User: The target is putative regulatory protein J5585_09630 from Bacillota, possibly one domain of it.

Target: MKFIGIGYGSMVSGDRIIAVCSPESAPVKRMVSDAKDSGRLIDVTCGKKTKAVIVTDSDHIILSALSAESLSEKLDAAEE

Starting antibody Fv, each chain numbered sequentially: VH: QVQLQQWGAGLLKPSETLSLTCAVYGGSFSDDYWSWIRQPPGKGLEWIGEIDSDGSTNYNPSLKSRVTISVDTSKNQFSLKLSSVTAADTAVYYCAREGELGVNIAMGNWGQGTLVTVSS VL: DVVMTQSPLSLPVTPGEPASISCRSSQSVPKLFAGYLLDWYLQKPGQSPQLLIYLVSNRASGVPDRFSGSGSGTDFTLKISRVEAEDVGVYYCMQLSEGILTFGQGTKVEIK

Co-folded model of the target and the binder:
Amino acid sequence: MKFIGIGYGSMVSGDRIIAVCSPESAPVKRMVSDAKDSGRLIDVTCGKKTKAVIVTDSDHIILSALSAESLSEKLDAAEE
Amino acid sequence: QVQLQQWGAGLLKPSETLSLTCAVYGGSFSDDYWSWIRQPPGKGLEWIGEIDSDGSTNYNPSLKSRVTISVDTSKNQFSLKLSSVTAADTAVYYCAREGELGVNIAMGNWGQGTLVTVSS
Amino acid sequence: DVVMTQSPLSLPVTPGEPASISCRSSQSVPKLFAGYLLDWYLQKPGQSPQLLIYLVSNRASGVPDRFSGSGSGTDFTLKISRVEAEDVGVYYCMQLSEGILTFGQGTKVEIK
Repeated sequence: MKFIGIGYGSMVSGDRIIAVCSPESAPVKRMVSDAKDSGRLIDVTCGKKTKAVIVTDSDHIILSALSAESLSEKLDAAEE
Repeated sequence: QVQLQQWGAGLLKPSETLSLTCAVYGGSFSDDYWSWIRQPPGKGLEWIGEIDSDGSTNYNPSLKSRVTISVDTSKNQFSLKLSSVTAADTAVYYCAREGELGVNIAMGNWGQGTLVTVSS
Repeated sequence: DVVMTQSPLSLPVTPGEPASISCRSSQSVPKLFAGYLLDWYLQKPGQSPQLLIYLVSNRASGVPDRFSGSGSGTDFTLKISRVEAEDVGVYYCMQLSEGILTFGQGTKVEIK
């Protein structure tokens, strides 16, 4: 198991990530809103633009300032 | 290895618009934030604002009403416009690369600085 | 708005002596998983600022190990274990909060 950086010094276990989503679609925005209302939202953007929404296997939703492309590269590097 | 070079007019009259450009060499414009910082003569550093390659901006609230930062990704350049200048806007203006986007805010690369003087 | 207050504002030193610079934030910010987004910069006379320390305690590439950073919460410190003549200039702390970057007022280090 390896941790990957998800923005501004925050890290997540790569094995716990279910999906990396664009923040722009209506279904994802609803998922974020629901997570916020239920205390499952983790915002690590430090006030910068959200560029990816990370879904974890505990149903926590993480807002990241890293793009899906950048997160994908980190996940790929962690497997090597 | 990232290098920043900046240019623009150094002498302005009150009420004019300050306009500066910063070119990025030796690196990708991709996911980074790019900042403008100023320093009045003999004074400290003041962050003006920043932009990413998608055009998303954050501005210093004290300047926000007069500041526009824009990006031209085809040229690897970003620019600063500050409207309605007064003598208080006289400063050395710097561009800087703000860390790796989403990793840190460390400004490891700075432009050479441009003195802008606002006179009557 | 977050105000970053540095102390002292002027710090005359003798070469070979230690130096210590304080940076205090007006607001307490919860520690993120990996720490605080707090940097230190040095502006040598006639030059652009240069990064010294990022994420409180990490030295930037090429920065000598006589520079160290520490702190938490609202109180942060930059230390120079033995000041050299090349260390003169103005030192600034900087932080991120809610998308806004804020510098301290600066601390001028000079040889007395």

Advisor: All structures and binding effects here are computed predictions, not measurements.

User: Characterise the binding outcome of heavy D54Y with light F33Y and L96I.

Advisor: Impaired binding is predicted, so the starting design remains the parent. Heavy Y54 rests against target K51, but light Y33 leaves target S10 and M11, and light I96 loses target C46 and only grazes K48. These packing losses may outweigh the gain.

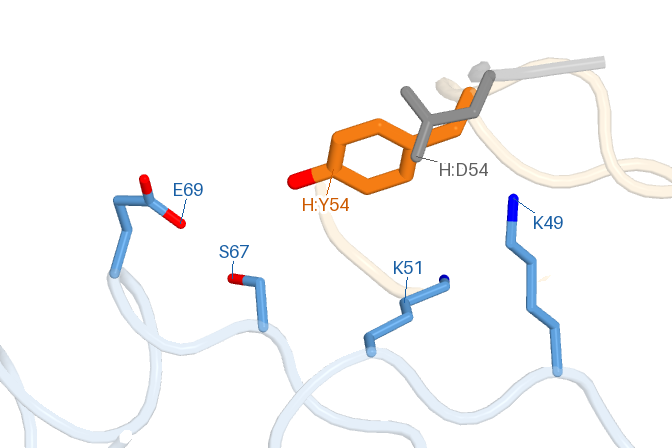
Heavy D54Y near target K49 and K51, with the old side chain gray, the new orange and the target blue. Throughout, dashed lines are the polar contacts of just the one model drawn; a bond that most other predictions lack is treated as absent in the text.

User: Classify heavy E50A and N58G with light F33Y as affinity-enhancing, affinity-reducing or neutral.

Advisor: Affinity-reducing, by prediction. Heavy A50 gives up a salt bridge to target K48, a likely cost, while heavy G58 loses only marginal contacts. Light Y33 shifts from target S10 and M11 to I42 and V44.

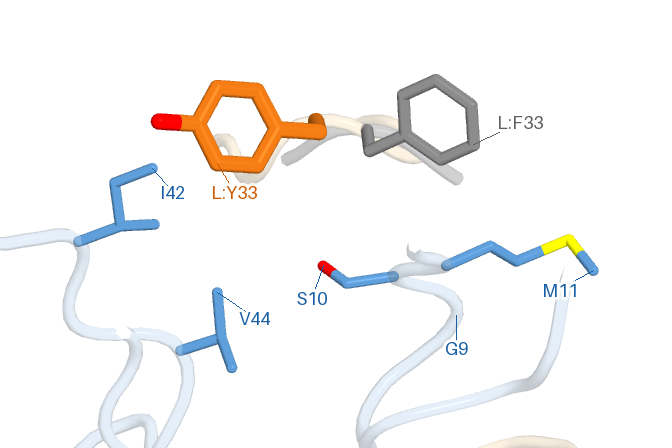
Light F33Y with target S10, M11, I42 and V44.

User: Predict the effect of heavy Y33G, D52E and N58S with light G99R on complex formation.

Advisor: It is predicted to be strongly disfavoured. In the parent, heavy Y33 lies against target K48, heavy D52 pairs with target K51, and light G99 hydrogen-bonds to target C46. The variant cannot be placed reliably, so its contacts are unknown.

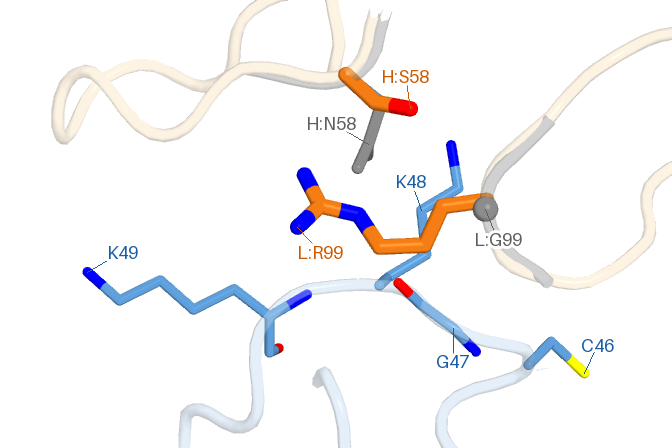
Light G99R and heavy N58S, overlaid on the parent's pose, near target C46 to K49.

User: Describe the binding consequence of light F33Q and G99H.

Advisor: Decline, as modelled. Light H99 keeps the backbone hydrogen bond to target C46 and adds packing on G47. Light Q33, however, only brushes target S10 and M11, so losing the phenylalanine's packing there may be the cost.

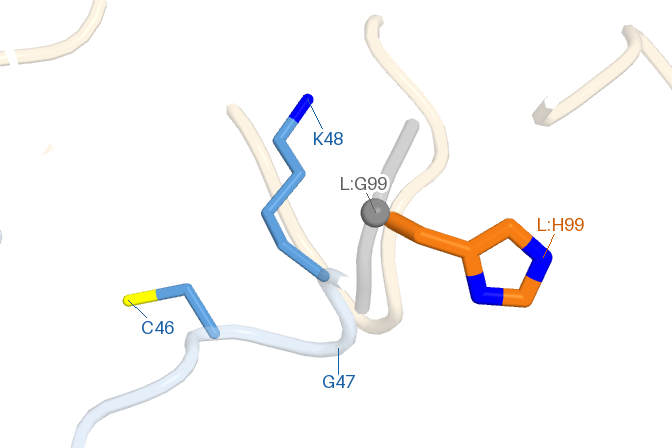
Light G99H beside target C46, G47 and K48.

User: Do heavy Y33E, E98D, L101W and G102M give better affinity than the parent has?

Advisor: No, far poorer predicted affinity, with no dependable bound structure. Target K48 may suffer from losing the heavy Y33 ring and the reach of heavy E98. Methionine might also crowd the spot where heavy G102 bonds to the backbone of target Y8.

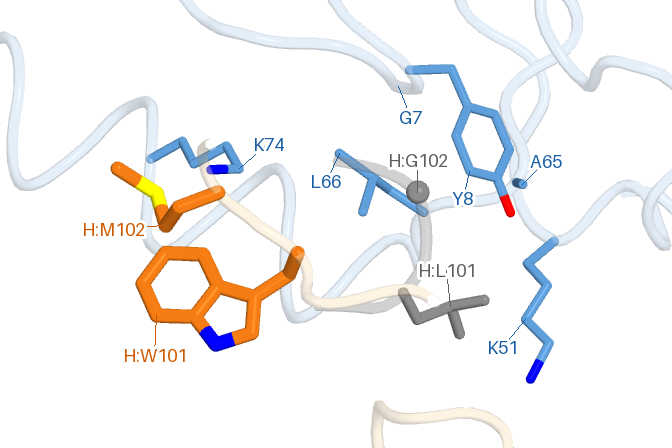
Heavy L101W and G102M, overlaid on the parent's pose, near target Y8 and L66.

User: Should heavy D52E, G102S and V103I be considered a gain-of-binding variant?

Advisor: No, it is predicted to lose binding. Heavy E52 retains the salt bridge to target K51, and heavy S102 reaches target G5 and K74. But heavy 102 and 103 lose their backbone hydrogen bonds to target Y8 and G9, which probably anchor this loop.

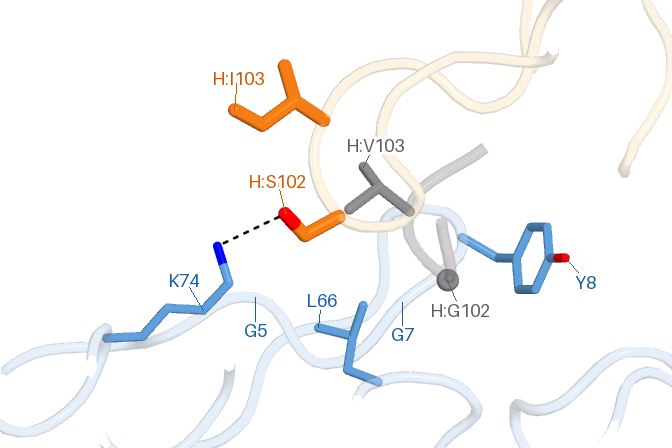
Heavy G102S and V103I near target G5, Y8 and K74, with the parent overlaid on the new pose.

User: Characterise the binding outcome of heavy N104Q and I105N.

Advisor: Essentially unchanged binding is predicted, and the parent stays. Heavy N105 packs against target Y8 as isoleucine does and adds a hydrogen bond to its backbone, while heavy 104 remains peripheral. A polar side chain seems tolerated here.

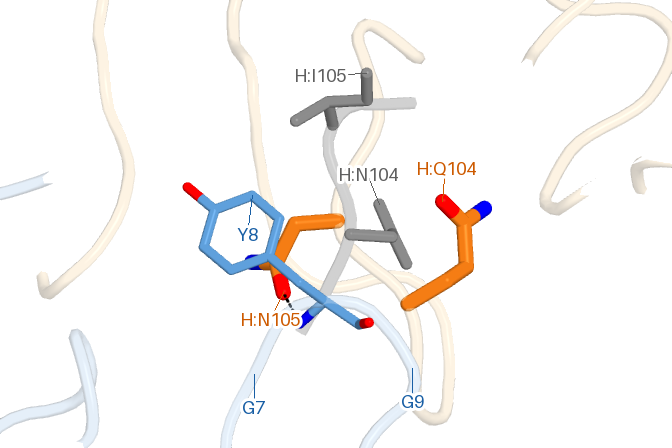
Heavy I105N and N104Q near target G7 to G9, with the parent overlaid on the new pose.

User: How would you classify heavy V103P with light A34L?

Advisor: Affinity-enhancing, by prediction, and both mutations enter the parent. Both positions keep their backbone bonds to target G9 and now touch M11, and heavy P103 also bonds to the backbone of target Y8. Hydrophobic contact with methionine and a stiffer loop may help, though this round cannot separate the two mutations.

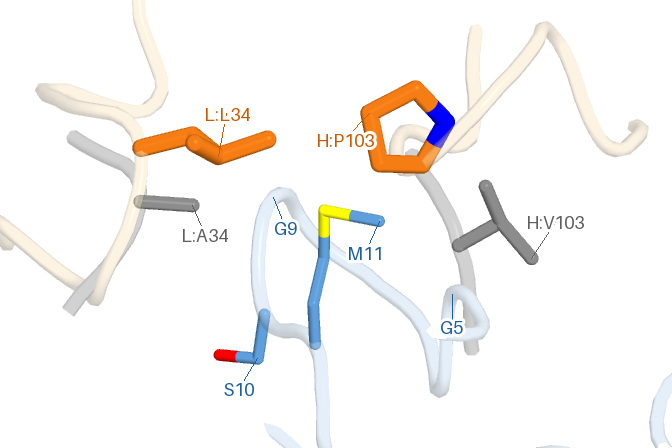
Heavy V103P and light A34L near target G9 and M11, with the earlier binder overlaid on the new pose.

User: Predict how light F33Y, L37T and L101D affect complex formation.

Advisor: It is predicted to be strongly disfavoured, and no trustworthy arrangement emerges. Threonine may fail to replace the packing of light L37 against target Y8 and C46. Light D101 could also repel the acidic residues already around target K48.

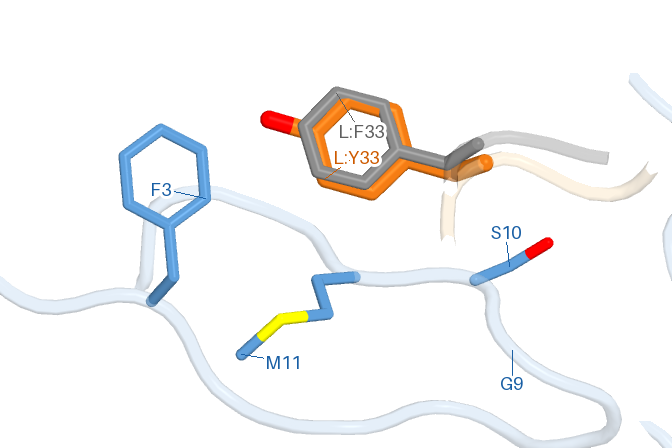
Light F33Y, overlaid on the parent's pose, near target G9 to M11.

User: Sum up light L32G, L34G and L101I.

Advisor: Decline, as computed. Light G34 keeps its backbone bond to target G9 but no longer packs against G9 or M11. Light G32 leaves target Y8, and light I101 loses a faint contact with target K48. Backbone bonding alone appears insufficient here.

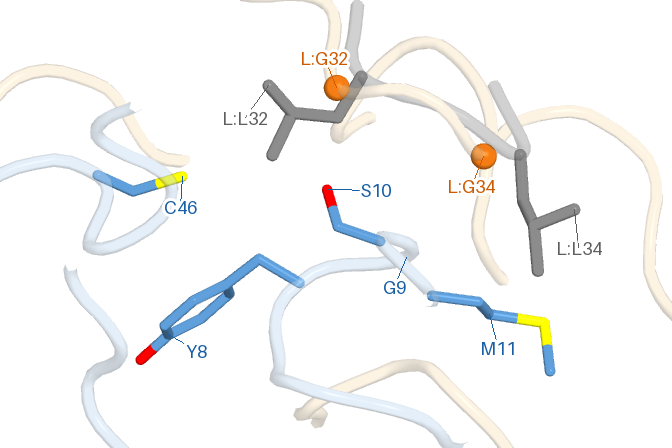
Light L34G and L32G with target Y8, G9 and M11.

User: Does heavy D52G with light L34I and L55F improve on the parent's affinity?

Advisor: No, much poorer affinity is expected. Heavy G52 forfeits the salt bridge to target K51, although heavy D31 picks one up. Light I34 loses the bond to target G9 and the packing on M11, perhaps because it branches close to the backbone. Light F55 adds contact with target Y8 without rescuing the variant.

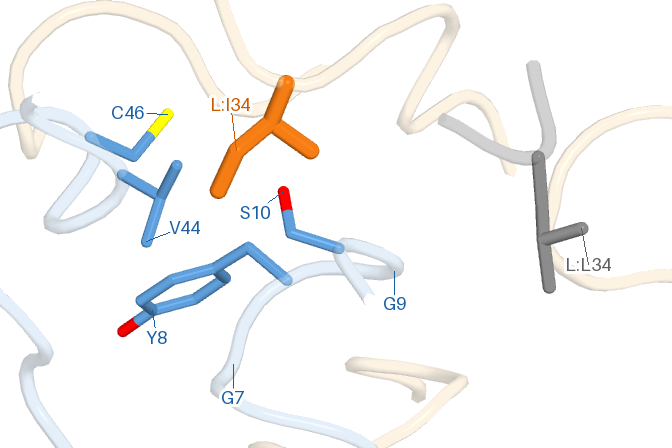
Light L34I near target G9 and S10, with the parent overlaid on the new pose.

User: Should heavy D52N and N104G with light E98L count as gain-of-binding?

Advisor: No, the predicted loss is large. Heavy N52 reduces the salt bridge with target K51 to a hydrogen bond, heavy G104 loses packing on target Y8, and heavy E100 no longer pairs with target K74. Light 98 stays marginal. Weaker charge pairing plausibly contributes.

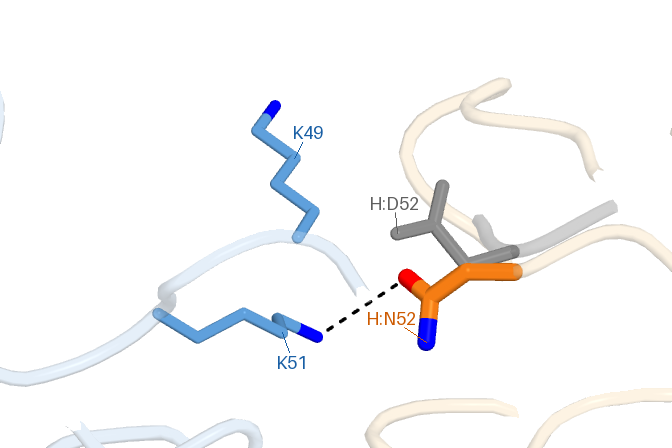
Heavy D52N beside target K49 and K51.

User: Characterise heavy S30D, D31K and E98D with light L96Y.

Advisor: Severely impaired binding is predicted, with no reliable placement. In the parent, heavy D31 hydrogen-bonds to target S67 and S70, while heavy E98 and light L96 both meet target Y8 and K48. Charge reversal, a shorter acid and a bulkier ring could each disturb these contacts.

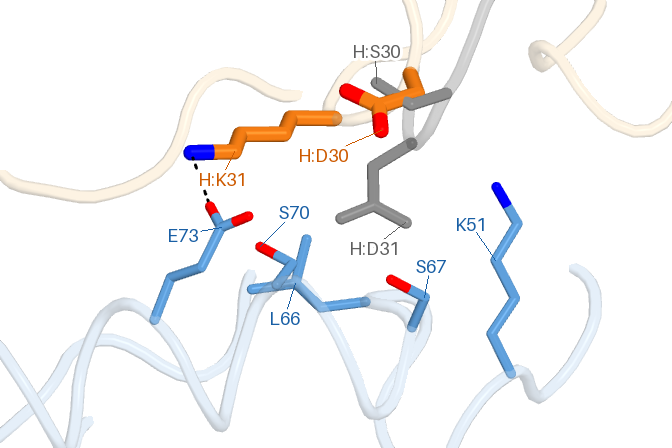
Heavy D31K and S30D near target K51, S67 and S70.

User: Classify heavy D54Y with light L55R, E98W and G99R.

Advisor: Strongly affinity-reducing, by prediction. Heavy Y54 trades a salt bridge with target K49 for packing on K51, and light R55 leaves target G9. Light W98 and R99 gain packing on target G47, but removing two acids and adding two arginines probably suits this lysine-rich surface poorly.

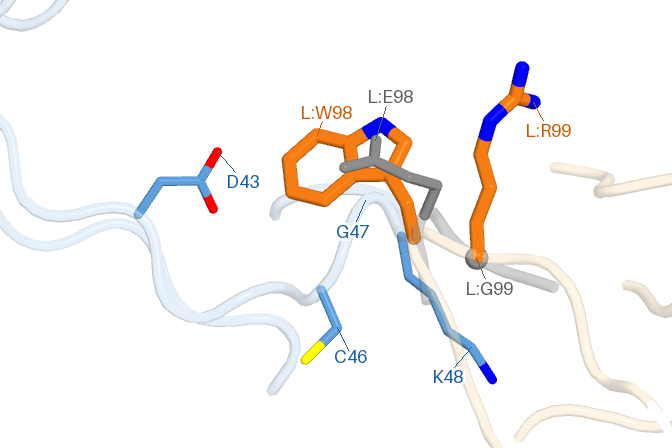
Light G99R and E98W beside target C46 to K48.

User: Predict complex formation with heavy L101I and light L32V, F33Q and G99H.

Advisor: It is predicted to be favoured, and all four join the parent. Light Q33 turns loose contact into packing on target S10 and M11, with a hydrogen bond to the M11 backbone. Light H99 adds packing on target G47 and K48, light V32 moves from target Y8 to G9, and heavy 101 stays out of contact. Light F33Q and G99H fare worse in round four, so their value apparently depends on neighbours such as light V32 and L34.

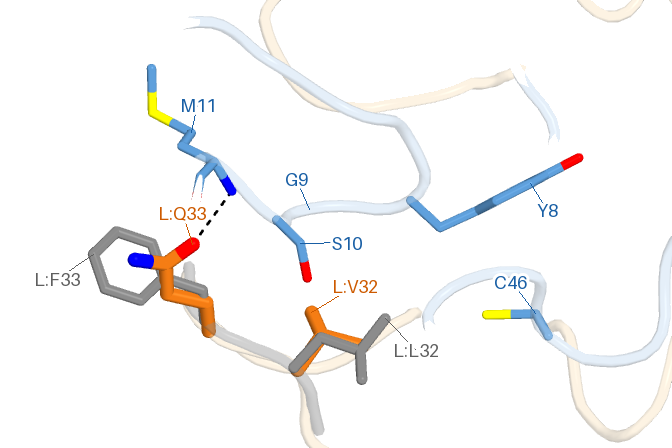
Light F33Q and L32V beside target Y8 to M11.

User: Give a verdict on heavy N104A with light A60F and L101Y.

Advisor: Improvement, as modelled, and all three carry forward. Light Y101 packs against and hydrogen-bonds to target K48, which leucine hardly reaches. Heavy A104 remains peripheral and light F60 makes no lasting contact, so the tyrosine is the likeliest contributor, though it is not tested alone.

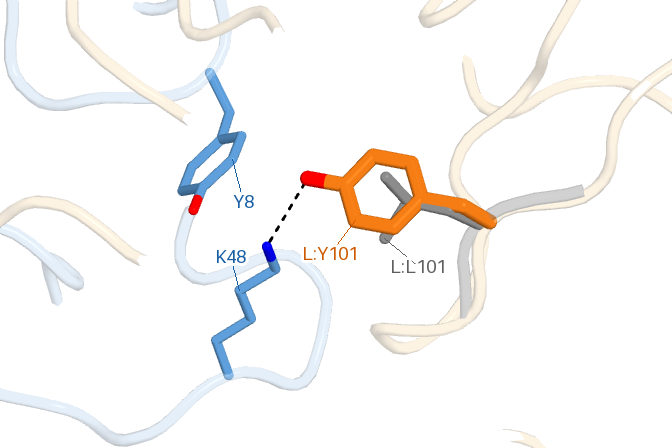
Light L101Y with target Y8 and K48.

User: Do heavy Y33R and I105Y with light E98D give better affinity than the parent has?

Advisor: No, poorer predicted affinity. Heavy R33 still lies against target K48 but brings a positive charge beside it, suggesting repulsion. Heavy Y105 keeps target Y8 and adds L66, while light 98 remains at the margin.

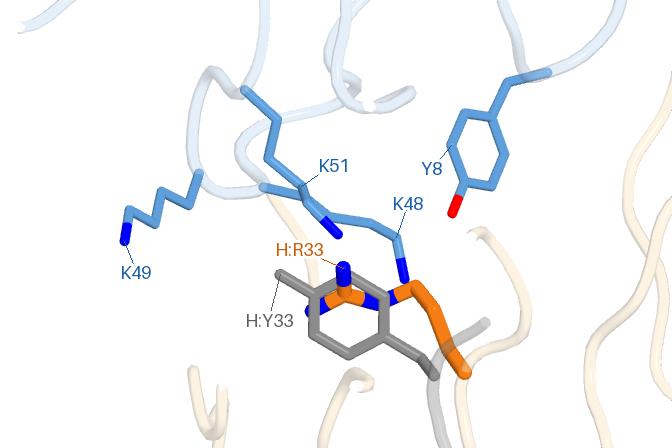
Heavy Y33R near target K48, K49 and K51.

User: Is heavy E98W and I105T with light L34Q and H99W a gain-of-binding variant?

Advisor: No, predicted binding falls sharply, and the binder shifts position. Heavy W98 and T105 pack against target Y8 and C46, but the salt bridge from heavy 98 to target K48 disappears. Light Q34 leaves target G9 for V44 and C46, and light W99 loses the backbone bond to target C46. The new packing apparently cannot replace these anchors.

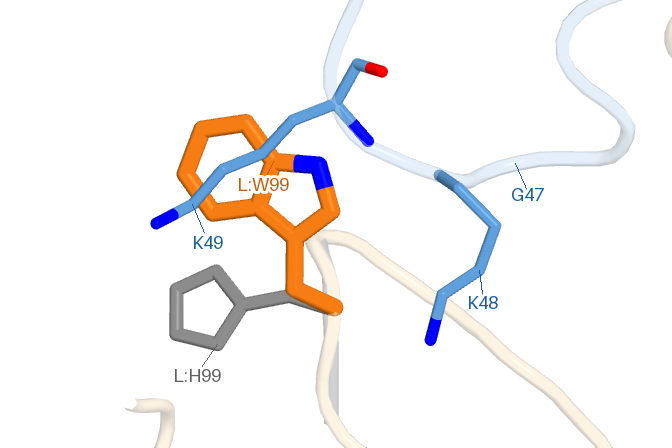
Light H99W near target G47 to K49, with the parent overlaid on the new pose.

User: Which design is best overall?

Advisor: The design from round sixteen, predicted to bind far better than the start. It carries heavy L101I, V103P and N104A with light L32V, F33Q, A34L, A60F, G99H and L101Y.

Sequence: VH: QVQLQQWGAGLLKPSETLSLTCAVYGGSFSDDYWSWIRQPPGKGLEWIGEIDSDGSTNYNPSLKSRVTISVDTSKNQFSLKLSSVTAADTAVYYCAREGEIGPAIAMGNWGQGTLVTVSS VL: DVVMTQSPLSLPVTPGEPASISCRSSQSVPKVQLGYLLDWYLQKPGQSPQLLIYLVSNRFSGVPDRFSGSGSGTDFTLKISRVEAEDVGVYYCMQLSEHIYTFGQGTKVEIK

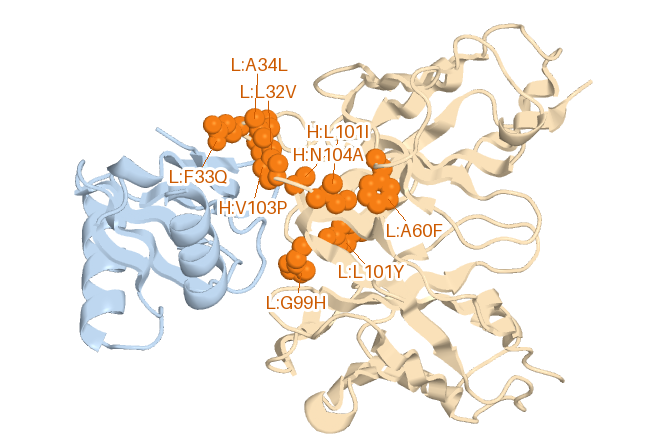
The final complex, with the target pale blue, the binder pale orange and side chains changed from the start as orange spheres.

User: What does this target want from a binder?

Advisor: The predictions favour acids facing its lysines: heavy E50 and E98 at target K48, heavy D52 at target K51, and heavy E100 at target K74. Heavy Y33 and light L96, H99 and Y101 pack around target K48, while heavy D31 hydrogen-bonds to target S67 and S70.

They also favour backbone bonds from heavy P103 and light L34 to target G9, and from light H99 to target C46. Hydrophobic side chains support these: heavy I105 and light L37 on target Y8, and heavy P103 and light L34 on target M11, where light Q33 adds a hydrogen bond.

They argue against removing or shortening those acids, adding positive charge near the lysines, and stripping light 32 and 34 to glycine. Because every round combines mutations, these preferences for individual positions remain inferences.